Nanobody design against a bacterial YkgJ family protein

The target is a bacterial cysteine cluster protein of the YkgJ family, possibly just one domain of it. Its site is a largely helical surface mixing charged and hydrophobic side chains, bordered by strands and loops. Every structure and outcome here is a computer prediction, not a measurement.

Target sequence: MTRASRVTELPLLVGQLHSKLDAALSSSRARFAQVPTRCQSGCDACCHYPVQATLVEAYCVYRALDPGRMAAVRAYRDAYLARLDERGEPQDEEAEALLAWGLPCPLLEGGRCTAYETRPIACRACHSYSDPALCNQVRANVLRDPGSREVAVQALELAIELEVAVSLPHRTTLLPFLLYALDREPGDSPEAKLSSLSYKLR

Starting nanobody: QVQLVETGGGLVQPGGSLKLSCAASGSIPSINFMGWYRQAPGKQRELVATMNSRGTFTSEDSVKGRFTISRDNAKNTVYLQMNSLKPEDTAVYYCNAILIDWNIADYWGQGTQVTVSS

Co-folded model of the target and the binder:
Amino acid sequence: MTRASRVTELPLLVGQLHSKLDAALSSSRARFAQVPTRCQSGCDACCHYPVQATLVEAYCVYRALDPGRMAAVRAYRDAYLARLDERGEPQDEEAEALLAWGLPCPLLEGGRCTAYETRPIACRACHSYSDPALCNQVRANVLRDPGSREVAVQALELAIELEVAVSLPHRTTLLPFLLYALDREPGDSPEAKLSSLSYKLR
Amino acid sequence: QVQLVETGGGLVQPGGSLKLSCAASGSIPSINFMGWYRQAPGKQRELVATMNSRGTFTSEDSVKGRFTISRDNAKNTVYLQMNSLKPEDTAVYYCNAILIDWNIADYWGQGTQVTVSS
Repeated sequence: MTRASRVTELPLLVGQLHSKLDAALSSSRARFAQVPTRCQSGCDACCHYPVQATLVEAYCVYRALDPGRMAAVRAYRDAYLARLDERGEPQDEEAEALLAWGLPCPLLEGGRCTAYETRPIACRACHSYSDPALCNQVRANVLRDPGSREVAVQALELAIELEVAVSLPHRTTLLPFLLYALDREPGDSPEAKLSSLSYKLR
Repeated sequence: QVQLVETGGGLVQPGGSLKLSCAASGSIPSINFMGWYRQAPGKQRELVATMNSRGTFTSEDSVKGRFTISRDNAKNTVYLQMNSLKPEDTAVYYCNAILIDWNIADYWGQGTQVTVSS
């Protein structure tokens, strides 16, 4: 069994984490099977809400992403910067998230996520029993699956521990910003780009 | 939001000890990771040690056996006991806290200077 001491092992290790998470989420959802929900594959309501990811998660999305999707990522960044210019610098991470709120995820196309299999933990564990219209409203009080929250928190802790184990700098921000940052790095592979970005973030 | 206050830095002779402390201000239920990074002049910031709320920790190889991280979860406070200090430990030490709910929030202190010199 290879330890996660190298960047090249990250897709396997993250994939194993995703499989464990998917199984636990299925089990959690089954416990609430009698509670009606429209939160399922094909629902894109939460794709209009800011999603944060760890660096290791963003790398796994980036390496599997169709390169043509980067035009949408750049457009997302441009739209965010326009809001920043209009509203001023956010004072904290909550204000930063609110600045991005209502900007559709650049990986959304035709109501479907183009990175569904590699999507970050926040997207995987997003299970709601509220009307989907509430999932993309600022400060809406959404009823979430409590088991999904516990599983998501544990999975995020494991992702951060993995970053530490492979000597990646800890960095979390909105997924599109991490994808943009990776794509700008020099290198002819996602691995080279991650190494370049990791060095700069240190 | 959350603010981190580091204390305990200072000047110490080689072989000496210091204990750094970092408290998170505010009324917060829990913090998933608390830890320490350091940045020496002309160098990049590096992890020293971090600990989750259950006591699982990771530390940089160069400080293993000399530095001990600990937490008081009720006070949202992390400590770094630094023993057998060497001149190469001279740096600004930054507290880091990571809160995980549906999202991840990172917080950093302003840093405290540790200088190891005779």

Numbering runs sequentially along each chain, without an antibody scheme. Each round is built on, and compared with, the best design so far.

Round 1 makes D106T in CDR3, where Asp106 hydrogen bonds to the target's His170 and Thr172. This is predicted to improve binding, and it is kept. Thr106 retains the His170 bond, gives up Thr172, and bonds to the target's Glu93 through both side chain and backbone. A neutral hydroxyl probably suits that acidic neighbor better than another negative charge.

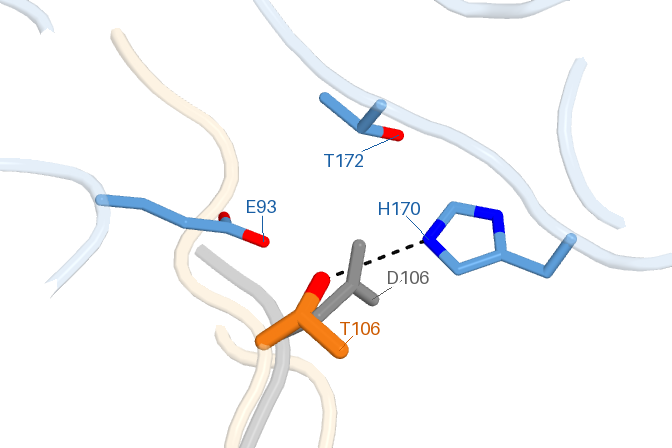
D106T beside the target's Glu93, His170 and Thr172, with the old side chain gray, the new one orange and target residues blue. Only one of the repeated predictions is pictured each time, with dashes for its possible hydrogen bonds; the text follows the consensus of the predictions, so the two can differ.

Round 2 pairs F33S in CDR1 with A105T in CDR3. Phe33 rests against the target's Glu157, Ile160 and Glu161, while Ala105 only grazes its Glu93. The pair is predicted to impair binding severely and is dropped. No reliable complex emerges. Losing the ring's broad contact is a plausible cause, though A105T could contribute.

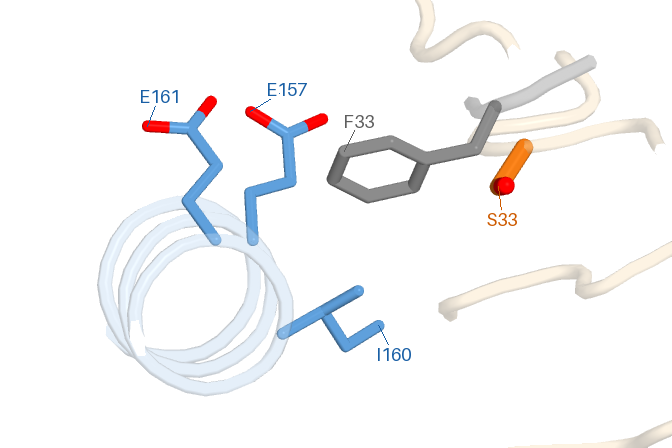
F33S with the target's Glu157, Ile160 and Glu161.

Round 3 tries T50N in CDR2 and I104F in CDR3. Thr50 lies against the target's Val164; Ile104 contacts its Leu156 and Thr172 and makes a backbone hydrogen bond to its Gln52. Predicted binding is greatly impaired, so neither stays. Asn50 merely brushes the target's His170. Phe104 reaches additional target residues, including Ala53, Thr54 and Ile160, but the backbone bond disappears, as does the binder's Asn32 bond to Glu157. The bulky ring may push the loop out of position.

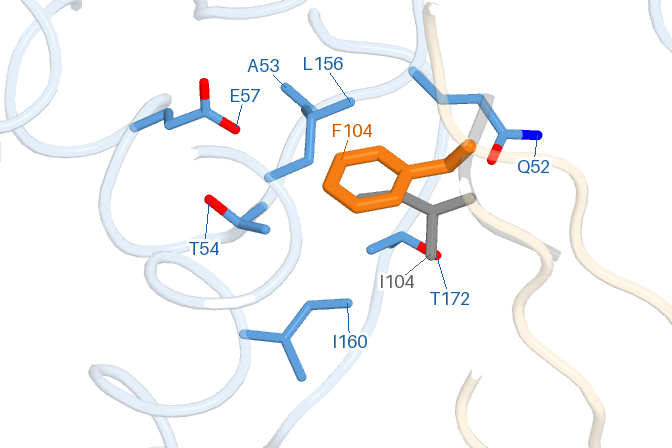
I104F amid target residues including Gln52, Ala53, Thr54, Leu156, Ile160 and Thr172.

Round 4 combines N103R and I104V in CDR3. Asn103 skims the target's Tyr49 and Gln52, and Ile104 sits as before. Together they are predicted to improve binding, and both carry forward. Arg103 lies against Gln52, while Val104 preserves the backbone bond and packing and also reaches the target's Ile160. Longer reach at one position and less bulk at the next may seat the loop better.

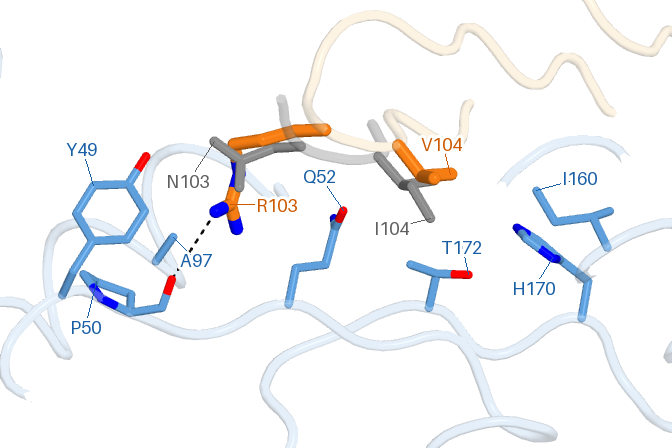
I104V and N103R near target residues including Tyr49, Pro50, Gln52, Ile160 and Thr172.

Round 5 makes T50S and R103N, replacing side chains that touch the target's Val164 and Gln52, respectively. The combination is predicted to impair binding sharply and is discarded. Ser50 still meets Val164, but Asn103 has no lasting contact, and the binder's Thr106 loses its backbone bond to Glu93. This suggests arginine is useful at 103, although T50S may share the blame.

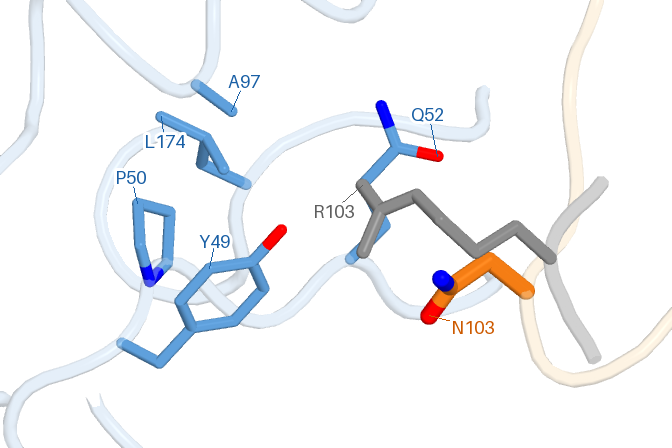
R103N with the target's Tyr49, Pro50, Gln52, Ala97 and Leu174.

Round 6 tests D101A and V104I. In CDR3, Asp101 forms a salt bridge with the target's Arg149, and Val104 nestles against its Leu156, Ile160 and Thr172. The edits are predicted to impair binding and are left behind. Ala101 offers only a glancing touch on the target's Val153, and Ile104 keeps the backbone bond but misses Ile160. Either the missing charge or the extra bulk could be responsible.

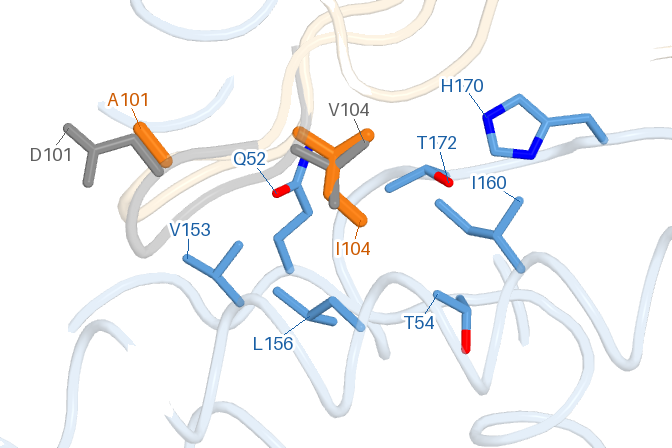
V104I and D101A among target residues including Gln52, Val153, Leu156, Ile160 and Thr172.

Round 7 brings F33L and R103G, changing the ring over the target's Glu157, Ile160 and Glu161 and the arginine against its Gln52. Binding is predicted to be badly impaired, and both are rejected. The model finds no convincing placement for the nanobody. Leucine may not replace a flat aromatic surface, and glycine could loosen CDR3.

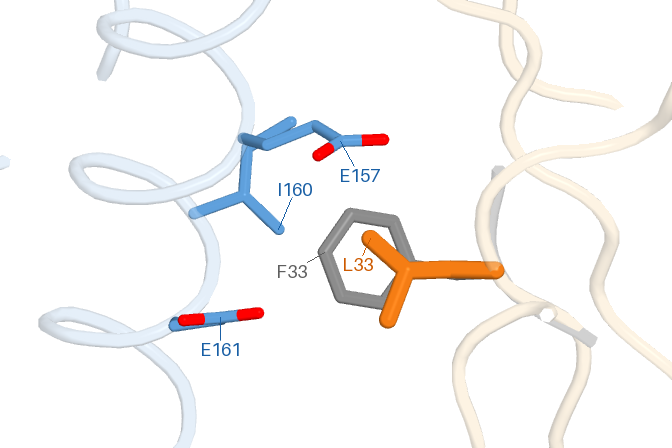
F33L laid onto the earlier design's pose, with the target's Glu157, Ile160 and Glu161.

Round 8 makes T50Q and S53R in CDR2. Thr50 contacts the target's Val164, whereas Ser53 has no consistent partner. The prediction is improved binding, so both join the best design so far. Gln50 hardly reaches Val164, but Arg53 forms salt bridges with the target's Glu150 and Glu157. Charge pairing on this acidic helix is an attractive explanation, though the arginine is not tested alone.

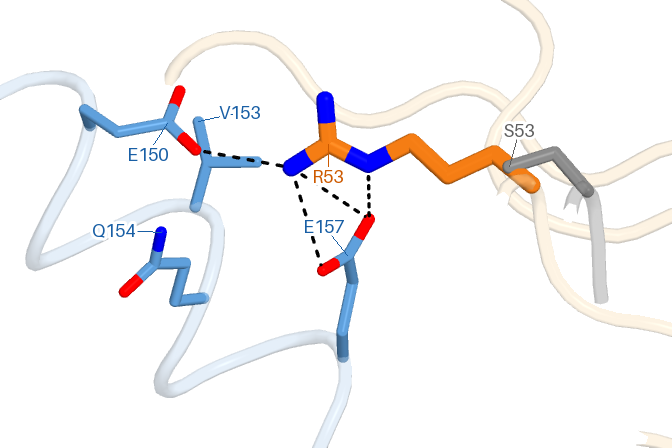
S53R facing the target's Glu150, Val153, Gln154 and Glu157.

Round 9 introduces S30R in CDR1 and F57P in CDR2, where neither original residue regularly touches the target. Predicted binding is essentially unchanged, and the edits are not adopted. Arg30 forms a salt bridge with the target's Glu150, while Pro57 stays clear. The bridge may add little because the binder's Arg53 already engages that glutamate.

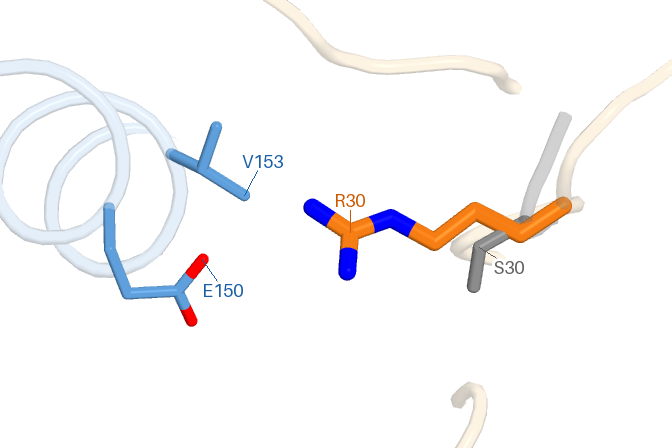
S30R near the target's Glu150 and Val153.

Round 10 tries D101E and W102L in CDR3. Asp101 pairs with the target's Arg149, and Trp102 spreads across its Arg144, Ser148 and Arg149. Binding is predicted to stay about the same, so the earlier residues remain. Both replacements only brush Arg149. Apparently the original contacts are less essential than they look, perhaps provided a negative charge remains nearby.

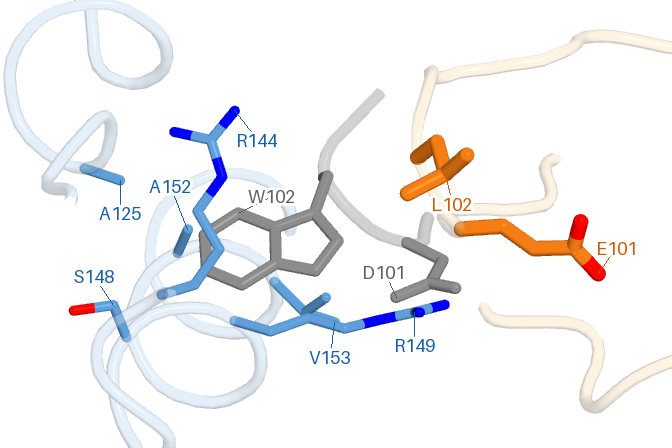
W102L and D101E with target residues including Arg144, Ser148, Arg149 and Val153.

Round 11 combines S30R with Q50T. Ser30 is free of the target, and Gln50 lightly touches its Val164. These are predicted to impair binding and are set aside. Arg30 finds no stable partner this time. Thr50 regains packing on Val164, while the binder's framework Leu47 loses it. Since S30R appeared harmless earlier, position 50 is the likelier cause, but the contacts give no clear explanation.

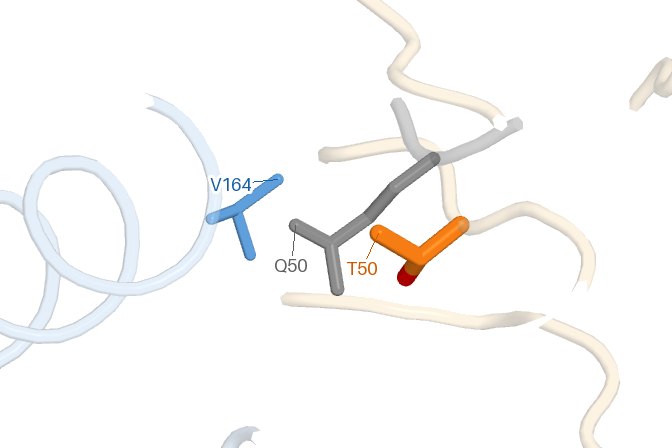
Q50T beside the target's Val164.

Round 12 makes V104D and T106V. Val104 contacts the target's Leu156 and Thr172 and bonds through its backbone to Gln52; Thr106 hydrogen bonds to the target's His170. A large impairment of binding is predicted, and neither is kept. No dependable pose results. Aspartate probably puts charge against a hydrophobic surface, while valine lacks the hydroxyl for the histidine bond.

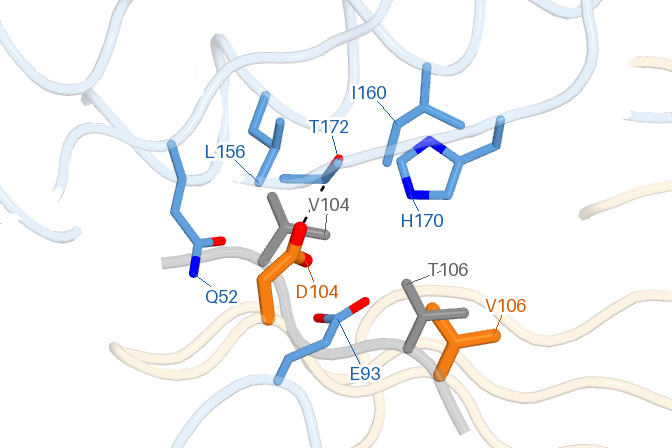
V104D and T106V with the target's Gln52, Glu93, Leu156, Ile160, His170 and Thr172.

Round 13 tests Q50K alone, at the glutamine skimming the target's Val164. It is predicted to impair binding drastically and is abandoned. The complex is too uncertain to read contacts from. Although the target's Glu161 is nearby, lysine may have to bury its charge beside Ile160 and Val164.

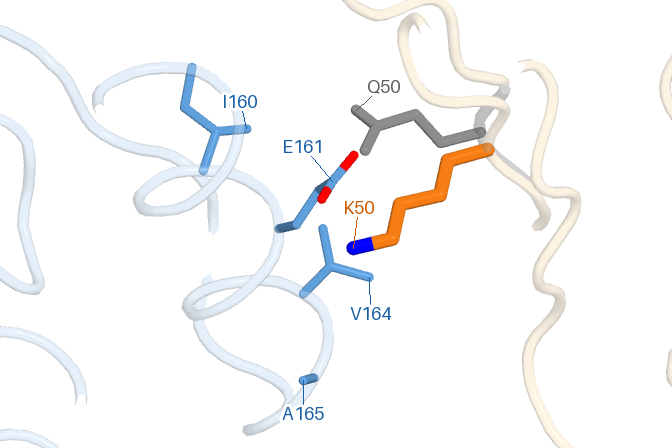
Q50K laid onto the earlier design's pose, with the target's Ile160, Glu161, Val164 and Ala165.

Round 14 pairs W102M with V104T. Trp102 covers the target's Arg144, Ser148 and Arg149, and Val104 meets its Gln52, Leu156 and Thr172. The model predicts impaired binding, so both go. Met102 contacts only Arg149, and Thr104 keeps Gln52 and Thr172 but loses Leu156. Because leucine was tolerated at 102, suspicion falls on the polar group at 104.

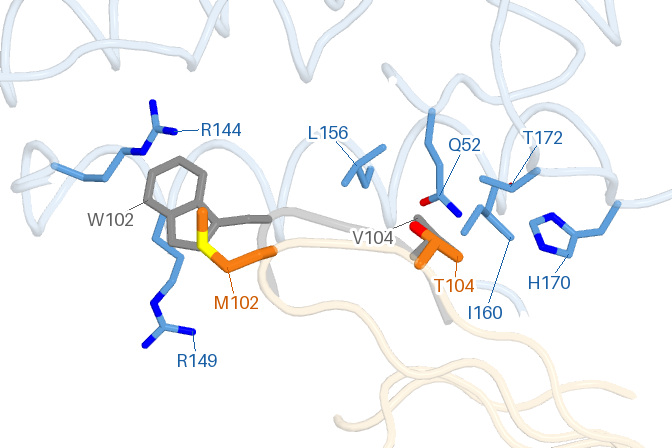
V104T and W102M among target residues including Gln52, Arg144, Arg149, Leu156 and Thr172.

Round 15 makes N52D in CDR2 and D101V. The binder's Asn52 hydrogen bonds to the target's Glu161, and Asp101 bridges to its Arg149. This pair is predicted to impair binding and is not retained. Asp52 puts negative charge close to Glu161, and Val101 just grazes the target's Arg149 and Val153. Repulsion and lost attraction may both contribute.

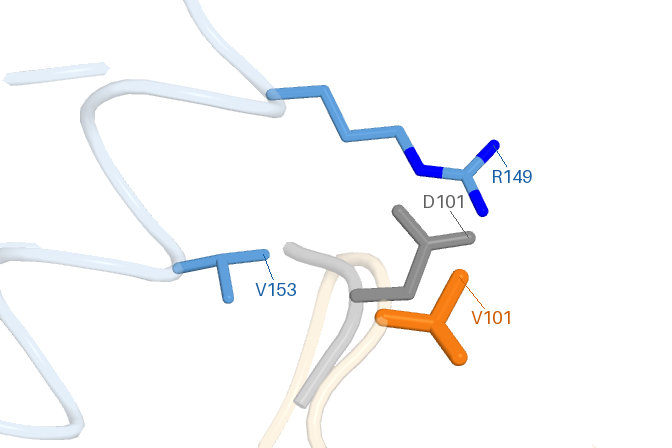
D101V near the target's Arg149 and Val153.

Round 16 tries S30R with L99V in CDR3, both at positions without sustained target contact. No appreciable change in binding is predicted, and neither is taken up. The new side chains also stay off the target, which probably explains the indifference.

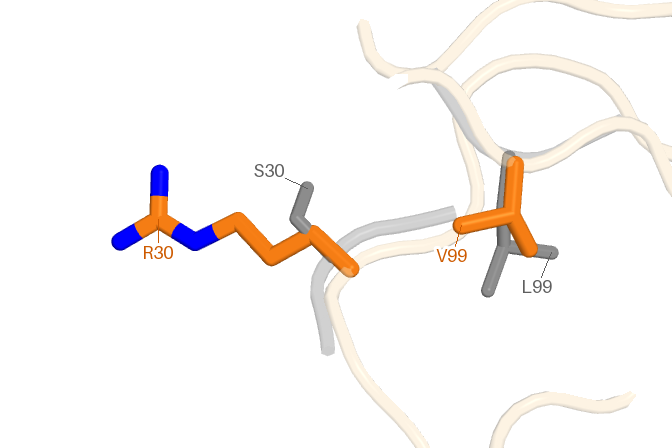
S30R and L99V, with no target residue close enough to be drawn.

Round 17 makes F33R alone, replacing the ring against the target's Glu157, Ile160 and Glu161. Binding is predicted to be strongly impaired, and phenylalanine stays. There is no trustworthy pose. Despite the flanking glutamates, this spot seems to need aromatic packing, consistent with the serine and leucine variants.

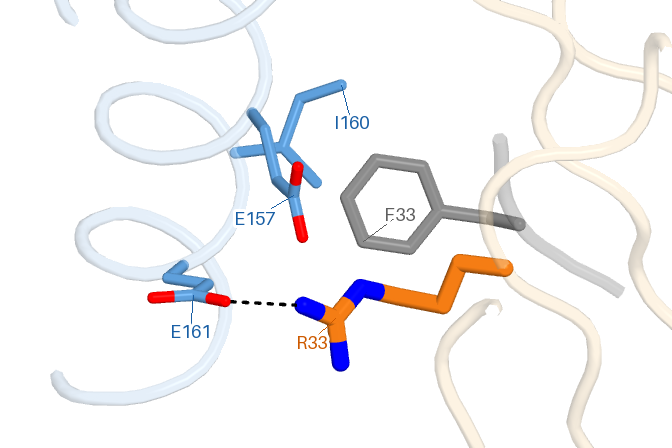
F33R with the target's Glu157, Ile160 and Glu161.

The overall best is the round 8 design, carrying T50Q, S53R, N103R, I104V and D106T. It is predicted to bind far better than the start, with a confidently modelled interface.

Final sequence: QVQLVETGGGLVQPGGSLKLSCAASGSIPSINFMGWYRQAPGKQRELVAQMNRRGTFTSEDSVKGRFTISRDNAKNTVYLQMNSLKPEDTAVYYCNAILIDWRVATYWGQGTQVTVSS

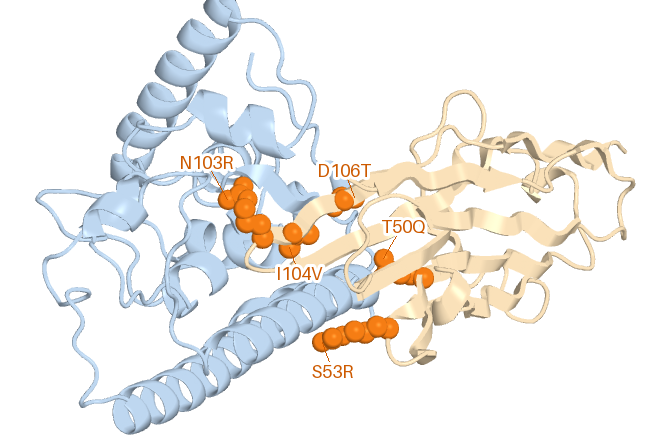
The whole final complex, with the target pale blue, the binder pale orange and side chains that differ from the start as orange spheres.

For this target, the predictions favor a hydrophobic center with well-matched polar edges. The binder's Phe33, Ile98, Ile100 and Val104 cover the target's Val153, Leu156 and Ile160 patch, with an aromatic ring preferred at 33 and a compact nonpolar residue at 104. Binder Arg53 and Arg54 face the acidic Glu150 and Glu157 region, while neutral Asn32 and Asn52 hydrogen bond to Glu157 and Glu161. In CDR3, the predictions favor an acid at 101 near the target's Arg149, arginine at 103 against its Gln52 and Pro50 backbone, and threonine at 106 for its His170. Position 102 seems more forgiving, and glutamine is the best-supported choice at 50.

The clearest things to avoid in the binder are arginine at 33 and lysine at 50, each tested alone. Paired edits also argue against smaller residues at 33, bulky or polar ones at 104, an acid at 52 and nonpolar residues at 101. Nearby acids on the target do not by themselves make a position suitable for positive charge.